# A minibinder against the strand surface of LSm3

The binder covered a surface of U6 snRNA-associated Sm-like protein LSm3 built mostly from β-strands, with a few loop residues alongside. Hydrophobic side chains lay there among charged and polar ones, next to an exposed strand edge. All structures and binding outcomes described here came from computation, and none was measured.

Target sequence: MADDVDQQQTTNTVEEPLDLIRLSLDERTYVKMRNDRELRGRLHAYDQHLNMILGDVEETIYKSTKQNIPMLFVRGDGIVLVAPPLRVG

Starting binder, 83 residues: PKPILVKLKKKDGKYFAKVFVYDDEKDEFKLVEIKEFDNLDDVAEYLIRVIRDADDYDVQFEGFTIEEAIKIQKFLEDFLKNQ

Structure prediction before any mutation:
């Protein structure tokens, strides 16, 4: 029995990353990449391979500096973690 | 394998692509190619030729609409499926 059983009467079952990513559409999203890059940006689009289009992106590189990127194509095969926005609103 | 960065820019109805390759010794990306195109399909085709030889790549957009970026994403998806 999953703790998520208490969710409203939606038909959605969160069993795969794609379901969580769908909920993040048009929201600011955190994406951690394999190469020590962290990305925070608005999720404009994704596909079945987790390729994504992020906008207004803040990129943080582990050994370096933050950059702002207007829009970025993110490869799905390079993603380690996708998290929804921390804000509750 | 050396990371590749492609910066795509749209300005005044024209598209530009700048291709950078990471230089391990200097710890920086170096510009190796600049191309200009009149339409999005040619941009996508060029991009595919660039990434075909890359183990790791990034694509950045400036001046593109979200719709245009999504078209690039879909074109790349179709290419990857047909390998």
């Amino acid at each position: 029995m999953a703790d998520d059983v208490d969710q409203q009467q939606t038909t959605n079952t969160v069993e795969e990353p794609l379901d969580l990513i769908r909920l993040s559409l048009d929201e600011r999203t955190y994406v951690k990449m394999r190469n020590d890059r962290e990305l925070r940006g608005r999720l404009h689009a994704y596909d079945q391979h987790l390729n994504m289009i992020l906008g207004d992106v803040e990129e943080t590189i582990y050994k370096s500096t933050k950059q702002n990127i207007p829009m970025l194509f993110v490869r799905g095969d390079g993603i380690v973690l996708v998290a929804p926005p921390l804000r509750v609103g | 394998p050396k990371p590749i960065l492609v910066k795509l820019k749209k300005k005044d109805g024209k598209y530009f692509a700048k291709v950078f390759v990471y230089d391990d010794e200097k710890d920086e990306f170096k510009l190796v190619e600049i191309k200009e195109f009149d339409n999005l399909d040619d941009v996508a085709e060029y991009l595919i030729r660039v990434i075909r030889d890359a183990d790791d790549y990034d694509v950045q957009f400036e001046g593109f609409t979200i719709e245009e970026a999504i078209k690039i994403q879909k074109f790349l998806e179709d290419f990857l499926k047909n390998q």

At the start, the binder's strand 4 paired with the target, Val59 and Phe61 making backbone hydrogen bonds to target Phe73 and Met71. Its helix 2 lay across target His44, Ala45, Asp47 and Ile53. Each step applied several swaps to the incumbent, the best design so far. Residues belong to the binder unless marked as the target's.

## The paired strand and the helix face

Step 1, Gln60→Ile with Gln73→Lys, was predicted to bind better and became the incumbent. Ile60 kept the old contact with target Ile69, now with a wholly nonpolar side chain. Gln73 had hydrogen-bonded to the backbone of target Asn51 and rested on target Ile53 and Phe73. Lys73 gave up that bond but formed a salt bridge with target Asp47 and added contacts with target Ala45, Tyr46, Asn51 and Met52. A long hydrocarbon stem with a positive tip plausibly suited this site, though either swap may have contributed.

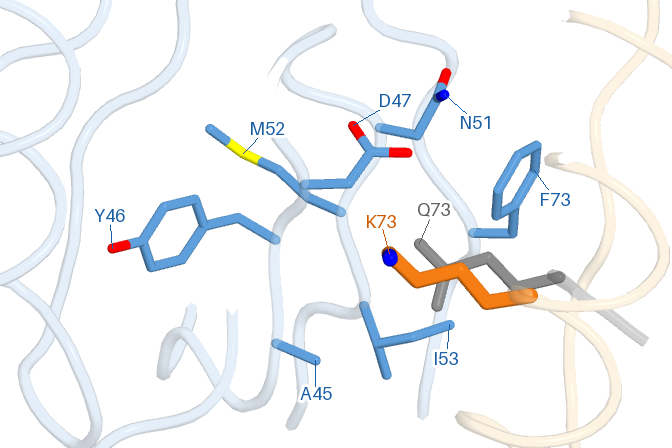
Gln73→Lys beside target Asp47, Ile53 and Phe73, with the old side chain gray, the new one orange and target residues blue. Each close-up shows one of several predicted models, with close polar atoms joined by dashes; the discussion ignores those that don't recur across predictions.

Step 2 combined Val59→Ile, Leu76→Met and Glu77→Asp, for a predicted loss. Ile59 and Met76 met target Phe73 as their predecessors had. Asp77 remained a negative charge near target Asp47 but no longer packed against it. Phe61 lost target Ile53, and Lys73 lost target Ala45 and Met52, suggesting that even conservative swaps could loosen neighboring contacts.

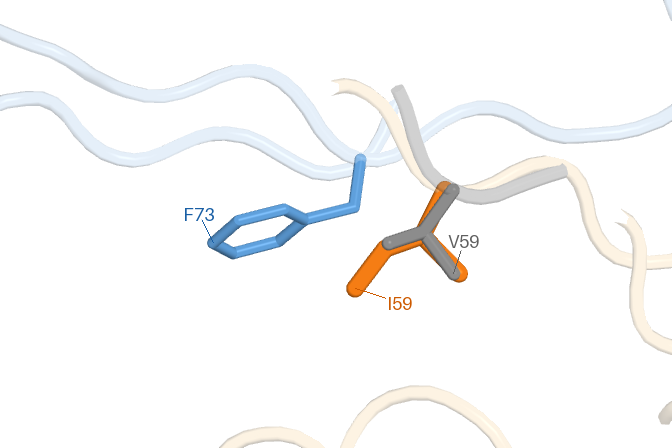
Val59→Ile beside target Phe73.

The predicted effect of step 3, Asp55→Gln, Phe61→Asp, Phe64→His and Glu77→Val, was strongly negative. The binder could not be placed reliably, so its new contacts were unknown. Phe61 had lain against target Ile53, Met71, Leu72 and Phe73, and putting a carboxylate in that hydrophobic patch was the likeliest of the four culprits.

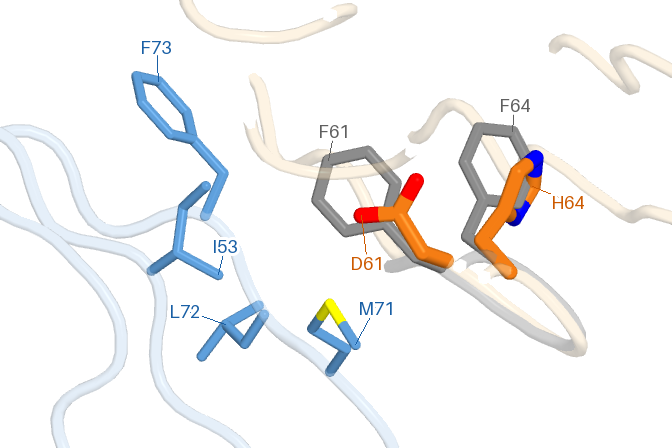
Phe61→Asp and Phe64→His, with target Ile53, Met71, Leu72 and Phe73.

## Strand 4 near the target's arginines

Step 4 brought Tyr57→Phe, Asp58→Tyr and Ile66→Leu, and was predicted to be harmful. Positions 57 and 66 kept their partners. Tyr58 traded the salt bridge with target Arg37 for a hydrogen bond to target Asn35 and contacts with target Ile61 and Tyr62, which Phe29 also reached. Meanwhile Phe61 and Ala69 both lost target Ile53. The peripheral additions apparently did not repay the lost charge pair and central packing.

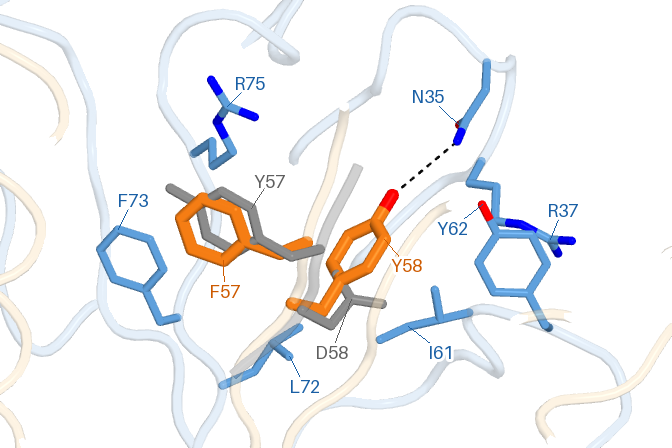
Asp58→Tyr and Tyr57→Phe near target Asn35, Arg37, Tyr62 and Arg75.

With Asp58→Thr, Val59→Gln, Ile66→Trp and Leu76→Asp, step 5 was predicted to bind worse. Thr58 reduced the salt bridge with target Arg37 to a hydrogen bond, while Gln59 preserved the strand pairing and Trp66 reached target Met71. Asp76 abandoned target Phe73, an unpromising partner for a carboxylate. The binder shifted, bringing Phe75 onto target Ala45 and Tyr46 while Phe61 lost target Ile53 and Leu72.

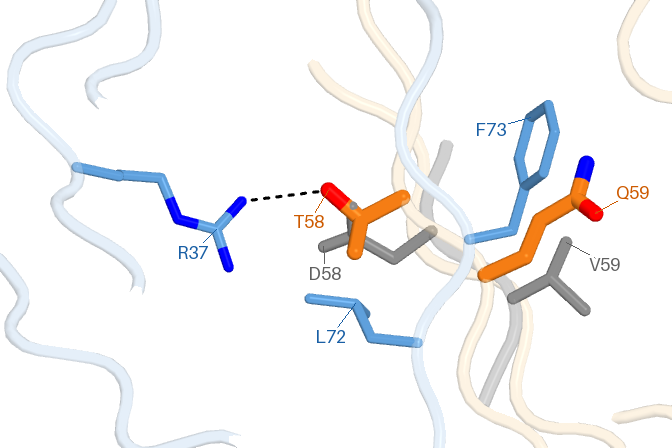
Val59→Gln and Asp58→Thr, with target Arg37, Leu72 and Phe73.

## Helix 2 opposite target Asp47 and His49

Step 6, Val59→Ala, Lys73→Ile and Glu77→His, gave a large predicted loss. Ala59 kept its backbone bond but was too short to pack against target Phe73. Ile73 retained only target Ile53 and Phe73, forfeiting the salt bridge, and Phe61 held only target Met71. His77 did hydrogen-bond to target Asp47, but that seemed little compensation for so much thinning at the center.

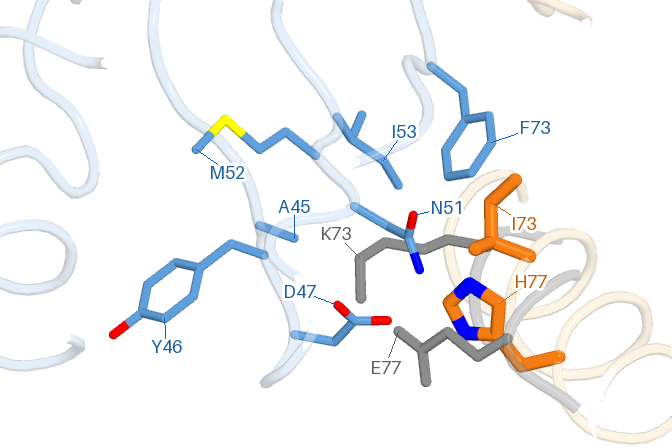
Lys73→Ile and Glu77→His near target Asp47, Asn51, Ile53 and Phe73.

Step 7, Lys9→Arg, Ile34→Glu, Phe61→Leu and Glu77→Thr, gave a predicted gain, and all four swaps were carried forward. Positions 9 and 34 made no lasting target contact. Leu61 kept the backbone bond, but its side chain met only target Met71, and Tyr57 lost target Phe73. Thr77, however, replaced an acid facing target Asp47 with hydrogen bonds to that residue and target Asn51, while Lys81 reached target His49. Exchanging repulsion for hydrogen bonding may have outweighed the reduced packing.

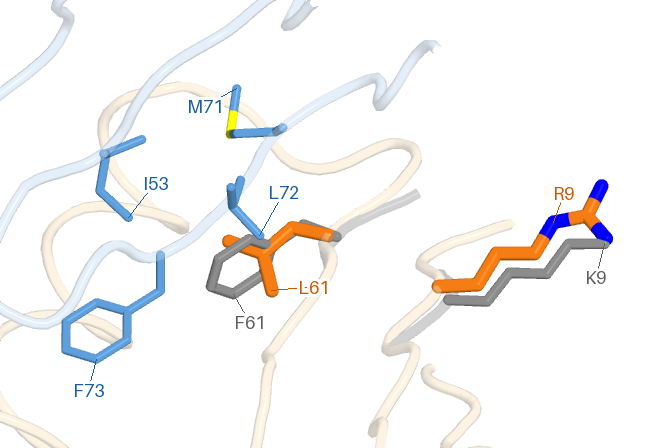
Phe61→Leu and Lys9→Arg, with target Ile53, Met71, Leu72 and Phe73.

In step 8, Ile60→Phe, Thr77→Trp and Leu80→Met had a negative predicted effect. Phe60 spread from target Ile69 onto target Gln67 and Leu72, and Met80 made no sustained contact. Trp77 leaned on target His49, which Lys81 lost, and lacked the threonine's hydrogen bonds. The larger rings probably could not replace that polar fit.

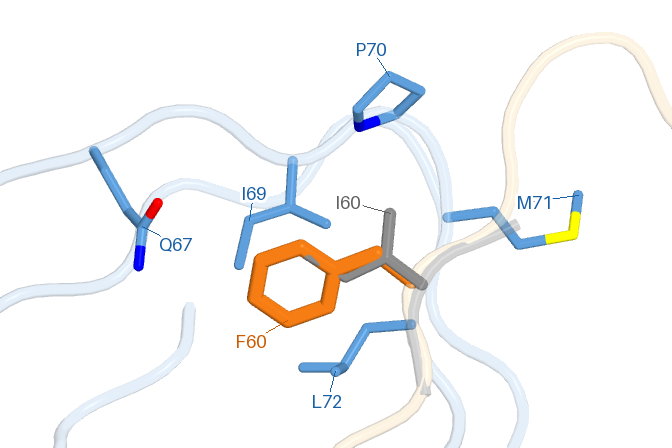
Ile60→Phe near target Gln67, Ile69 and Leu72.

Step 9 made Asp55→Glu, Ile70→Leu, Leu76→Phe and Lys81→Tyr, and was predicted to bind far worse. Glu55 lost the backbone hydrogen bond to target Arg75, although Ala54 and Tyr57 formed new bonds to that residue. Leu70 and Tyr81 kept their partners, and Phe76 added target Arg75 to its contact with target Phe73. These changes did not explain so large a drop.

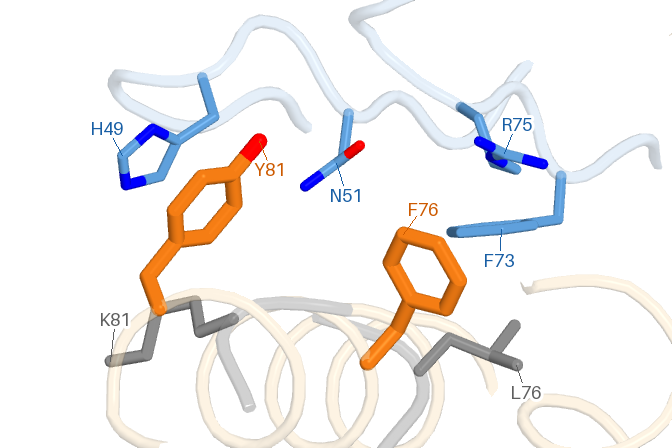
Leu76→Phe and Lys81→Tyr, with target His49, Phe73 and Arg75.

## The flanks of the hydrophobic patch

Step 10, Ile60→Glu, Phe64→Leu, Ile66→Leu and Leu76→Phe, was predicted to be very harmful. Glu60 still touched target Ile69 and gained a salt bridge with target Lys66, but both it and Asp58 now sat near the negative charge of target Glu59. The other swapped positions kept their contacts, while Lys81 lost target His49. Crowded acids may have hurt, though Phe76 was also common to this loss and the previous one.

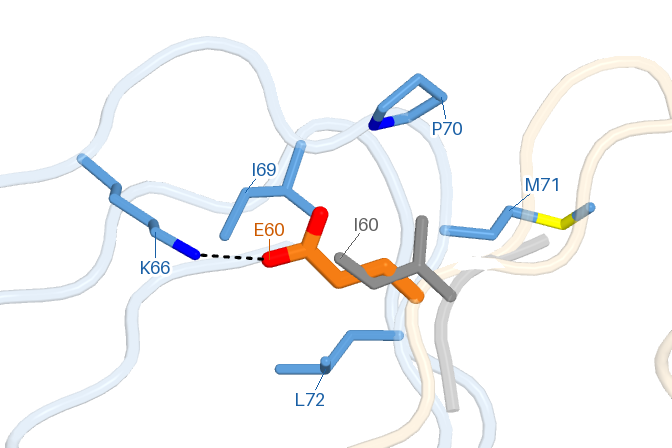
Ile60→Glu near target Lys66 and Ile69.

Asp58→Tyr and Lys73→Tyr, in step 11, produced a predicted loss. Tyr58 only grazed target Asn35 and Arg37. Tyr73 covered much the same surface as the lysine and hydrogen-bonded to the backbone of target Asp47 and Asn51, but Thr77 lost its bond to target Asp47, and Ala69 and Ile70 lost packing. Both salt bridges were gone, suggesting that charge mattered as well as coverage.

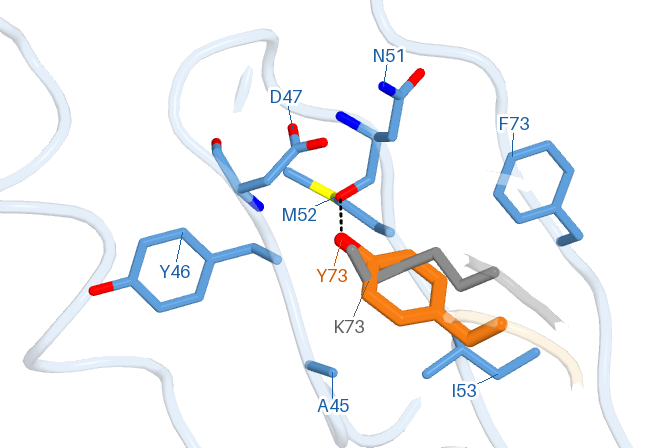
Lys73→Tyr beside target Tyr46, Asp47, Asn51 and Ile53.

## The patch around target Met71 and Phe73

Step 12, Tyr57→Phe, Leu61→Phe and Lys81→Ala, was predicted to be helpful and became the new incumbent. Phe57 touched target Phe73 as well as Arg75, where the tyrosine had held only the latter. Phe61 again spanned target Ile53, Met71, Leu72 and Phe73, while Ala81 largely let go of target His49. Fuller aromatic packing, now alongside Thr77, was the probable benefit.

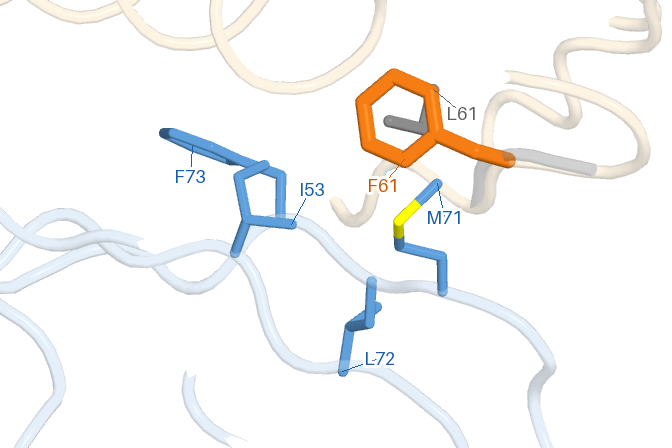
Leu61→Phe against target Ile53, Met71, Leu72 and Phe73.

Step 13 introduced Asp56→Glu, Phe61→Leu, Lys73→Glu and Leu76→Pro, with a strongly negative predicted effect. Glu56 gained a hydrogen bond to target Asn35, but Leu61 again reached only target Met71. Glu73 lost the salt bridge and kept only target Phe73, which Pro76 left. The binder moved, and Thr77 lost target His49 and Asn51. Since Leu61 had been tolerated earlier, the reversed charge and a proline within helix 2 were stronger suspects.

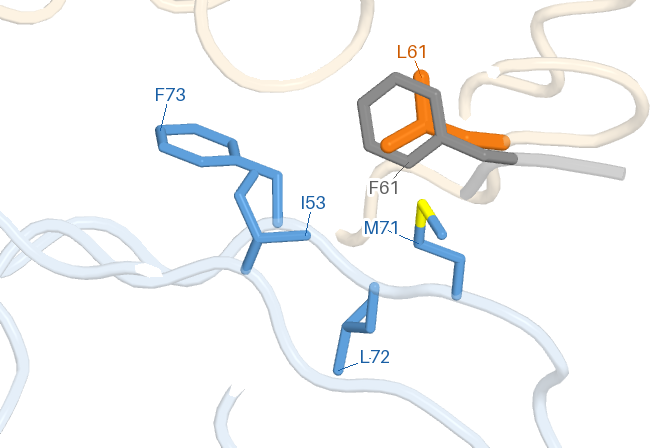
Phe61→Leu, with target Ile53, Met71, Leu72 and Phe73.

For Phe57→Gln, Val59→Phe and Phe61→Trp in step 14, the predicted loss was large. Gln57 left target Phe73 and scarcely reached target Arg75. Phe59 added packing against target Phe73, and Trp61 kept the old partners except target Leu72. Strand pairing survived, so the missing ring at 57 or extra bulk at 59 and 61 may have been responsible, though the contacts did not settle it.

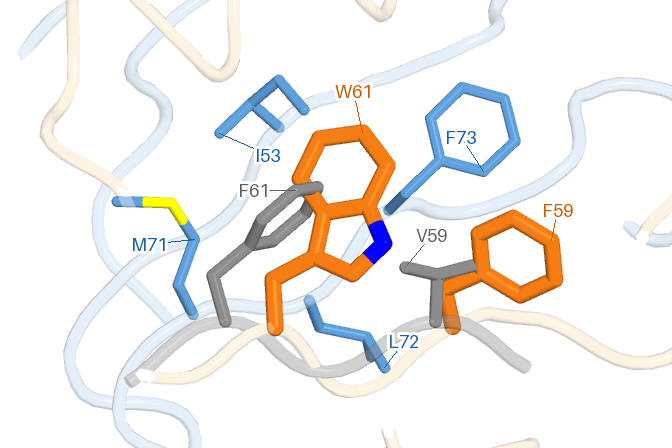
Phe61→Trp and Val59→Phe near target Ile53, Met71 and Phe73.

## The center and its outskirts

Step 15, Leu47→Val with Ile51→Leu, was predicted to make no real difference, and the incumbent stayed. Both helix 1 positions remained hydrophobic, and neither engaged the target steadily before or after.

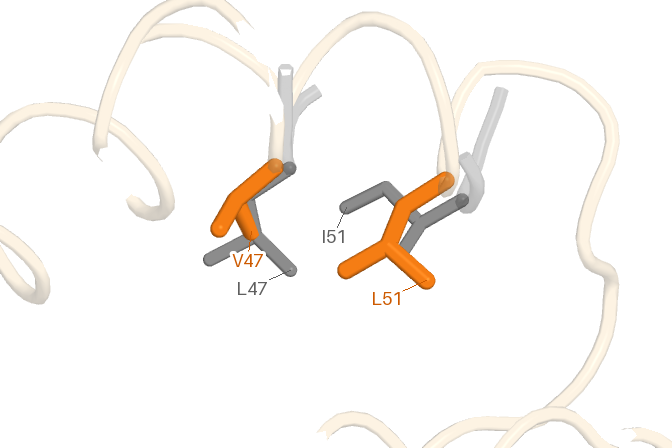
Leu47→Val and Ile51→Leu, with no target residue close enough to draw.

Step 16, Phe57→Met, Phe61→Tyr, Ala69→Ser and Ala81→Gly, was predicted to bind much worse. Met57 lost target Phe73 and only brushed target Arg75. Tyr61 lost target Ile53, Ser69 kept target Ile53 and Met71, and Gly81 made no lasting contact. Thr77 also lost its bond to target Asp47. Adding hydroxyls to a hydrophobic patch was plausibly costly, as was removing the ring at 57.

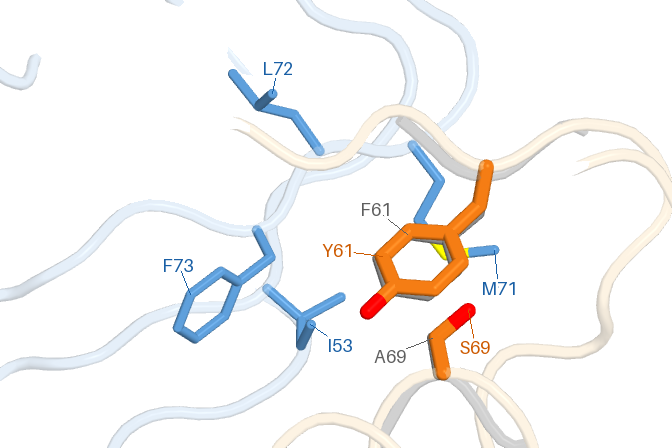
Phe61→Tyr and Ala69→Ser, with target Ile53, Met71, Leu72 and Phe73.

Step 17, Lys26→Ala, Thr65→Ser and Lys71→Arg, was predicted to be harmless but no improvement, and was not kept. Positions 26 and 71 had no steady target partner, and Ser65 skimmed target Met71 just as the threonine had.

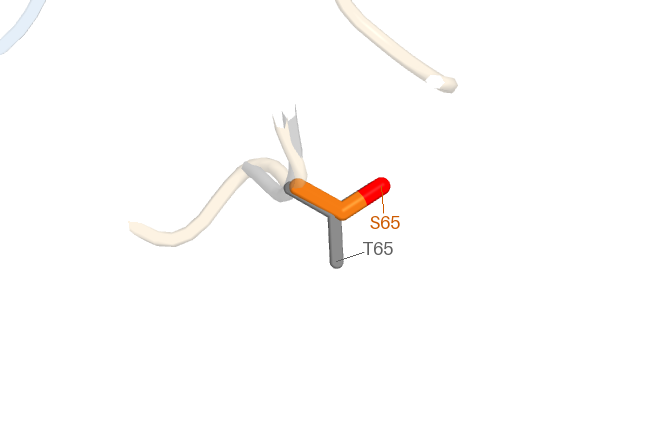
Thr65→Ser, with no target residue near enough to show.

## The interface as a whole

The best design came from step 12 and was predicted to bind far better than the start, with a confidently modelled interface. It carried Lys9→Arg, Ile34→Glu, Tyr57→Phe, Gln60→Ile, Gln73→Lys, Glu77→Thr and Lys81→Ala, with Phe61 restored.

Final binder: PKPILVKLRKKDGKYFAKVFVYDDEKDEFKLVEEKEFDNLDDVAEYLIRVIRDADDFDVIFEGFTIEEAIKIKKFLTDFLANQ

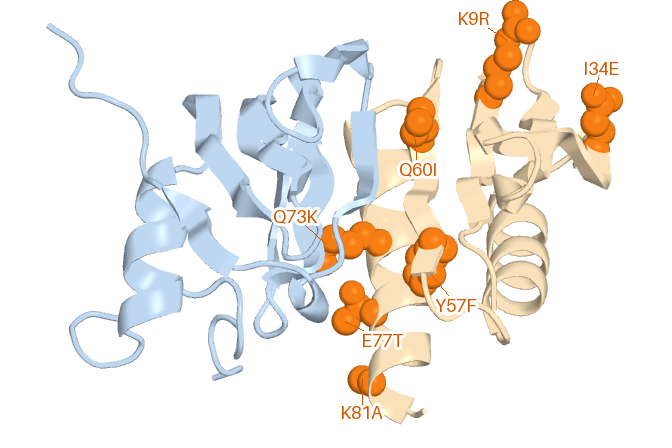
The final complex, with the target pale blue, the binder pale orange and side chains that differ from the start as orange spheres.

No swap was tested alone, so individual preferences remained inferences. The predictions favored a strand paired through Val59 and Phe61 to target Phe73 and Met71, with nonpolar side chains around it. Phe61 and the small Ala69 covered target Ile53 and Met71, an aromatic ring at 57 and Leu76 met target Phe73, and Ile60 met target Ile69. Leucine at 61 was tolerated but covered less.

Around that patch, the predictions favored complementary polar groups: Lys73 pairing with target Asp47, a small neutral Thr77 hydrogen-bonding to target Asp47 and Asn51, and Asp58 pairing with target Arg37. They disfavored designs with acids facing target Asp47 or Glu59, charges or hydroxyls in the hydrophobic patch, proline in helix 2, or bulkier rings that added contacts while displacing salt bridges and hydrogen bonds.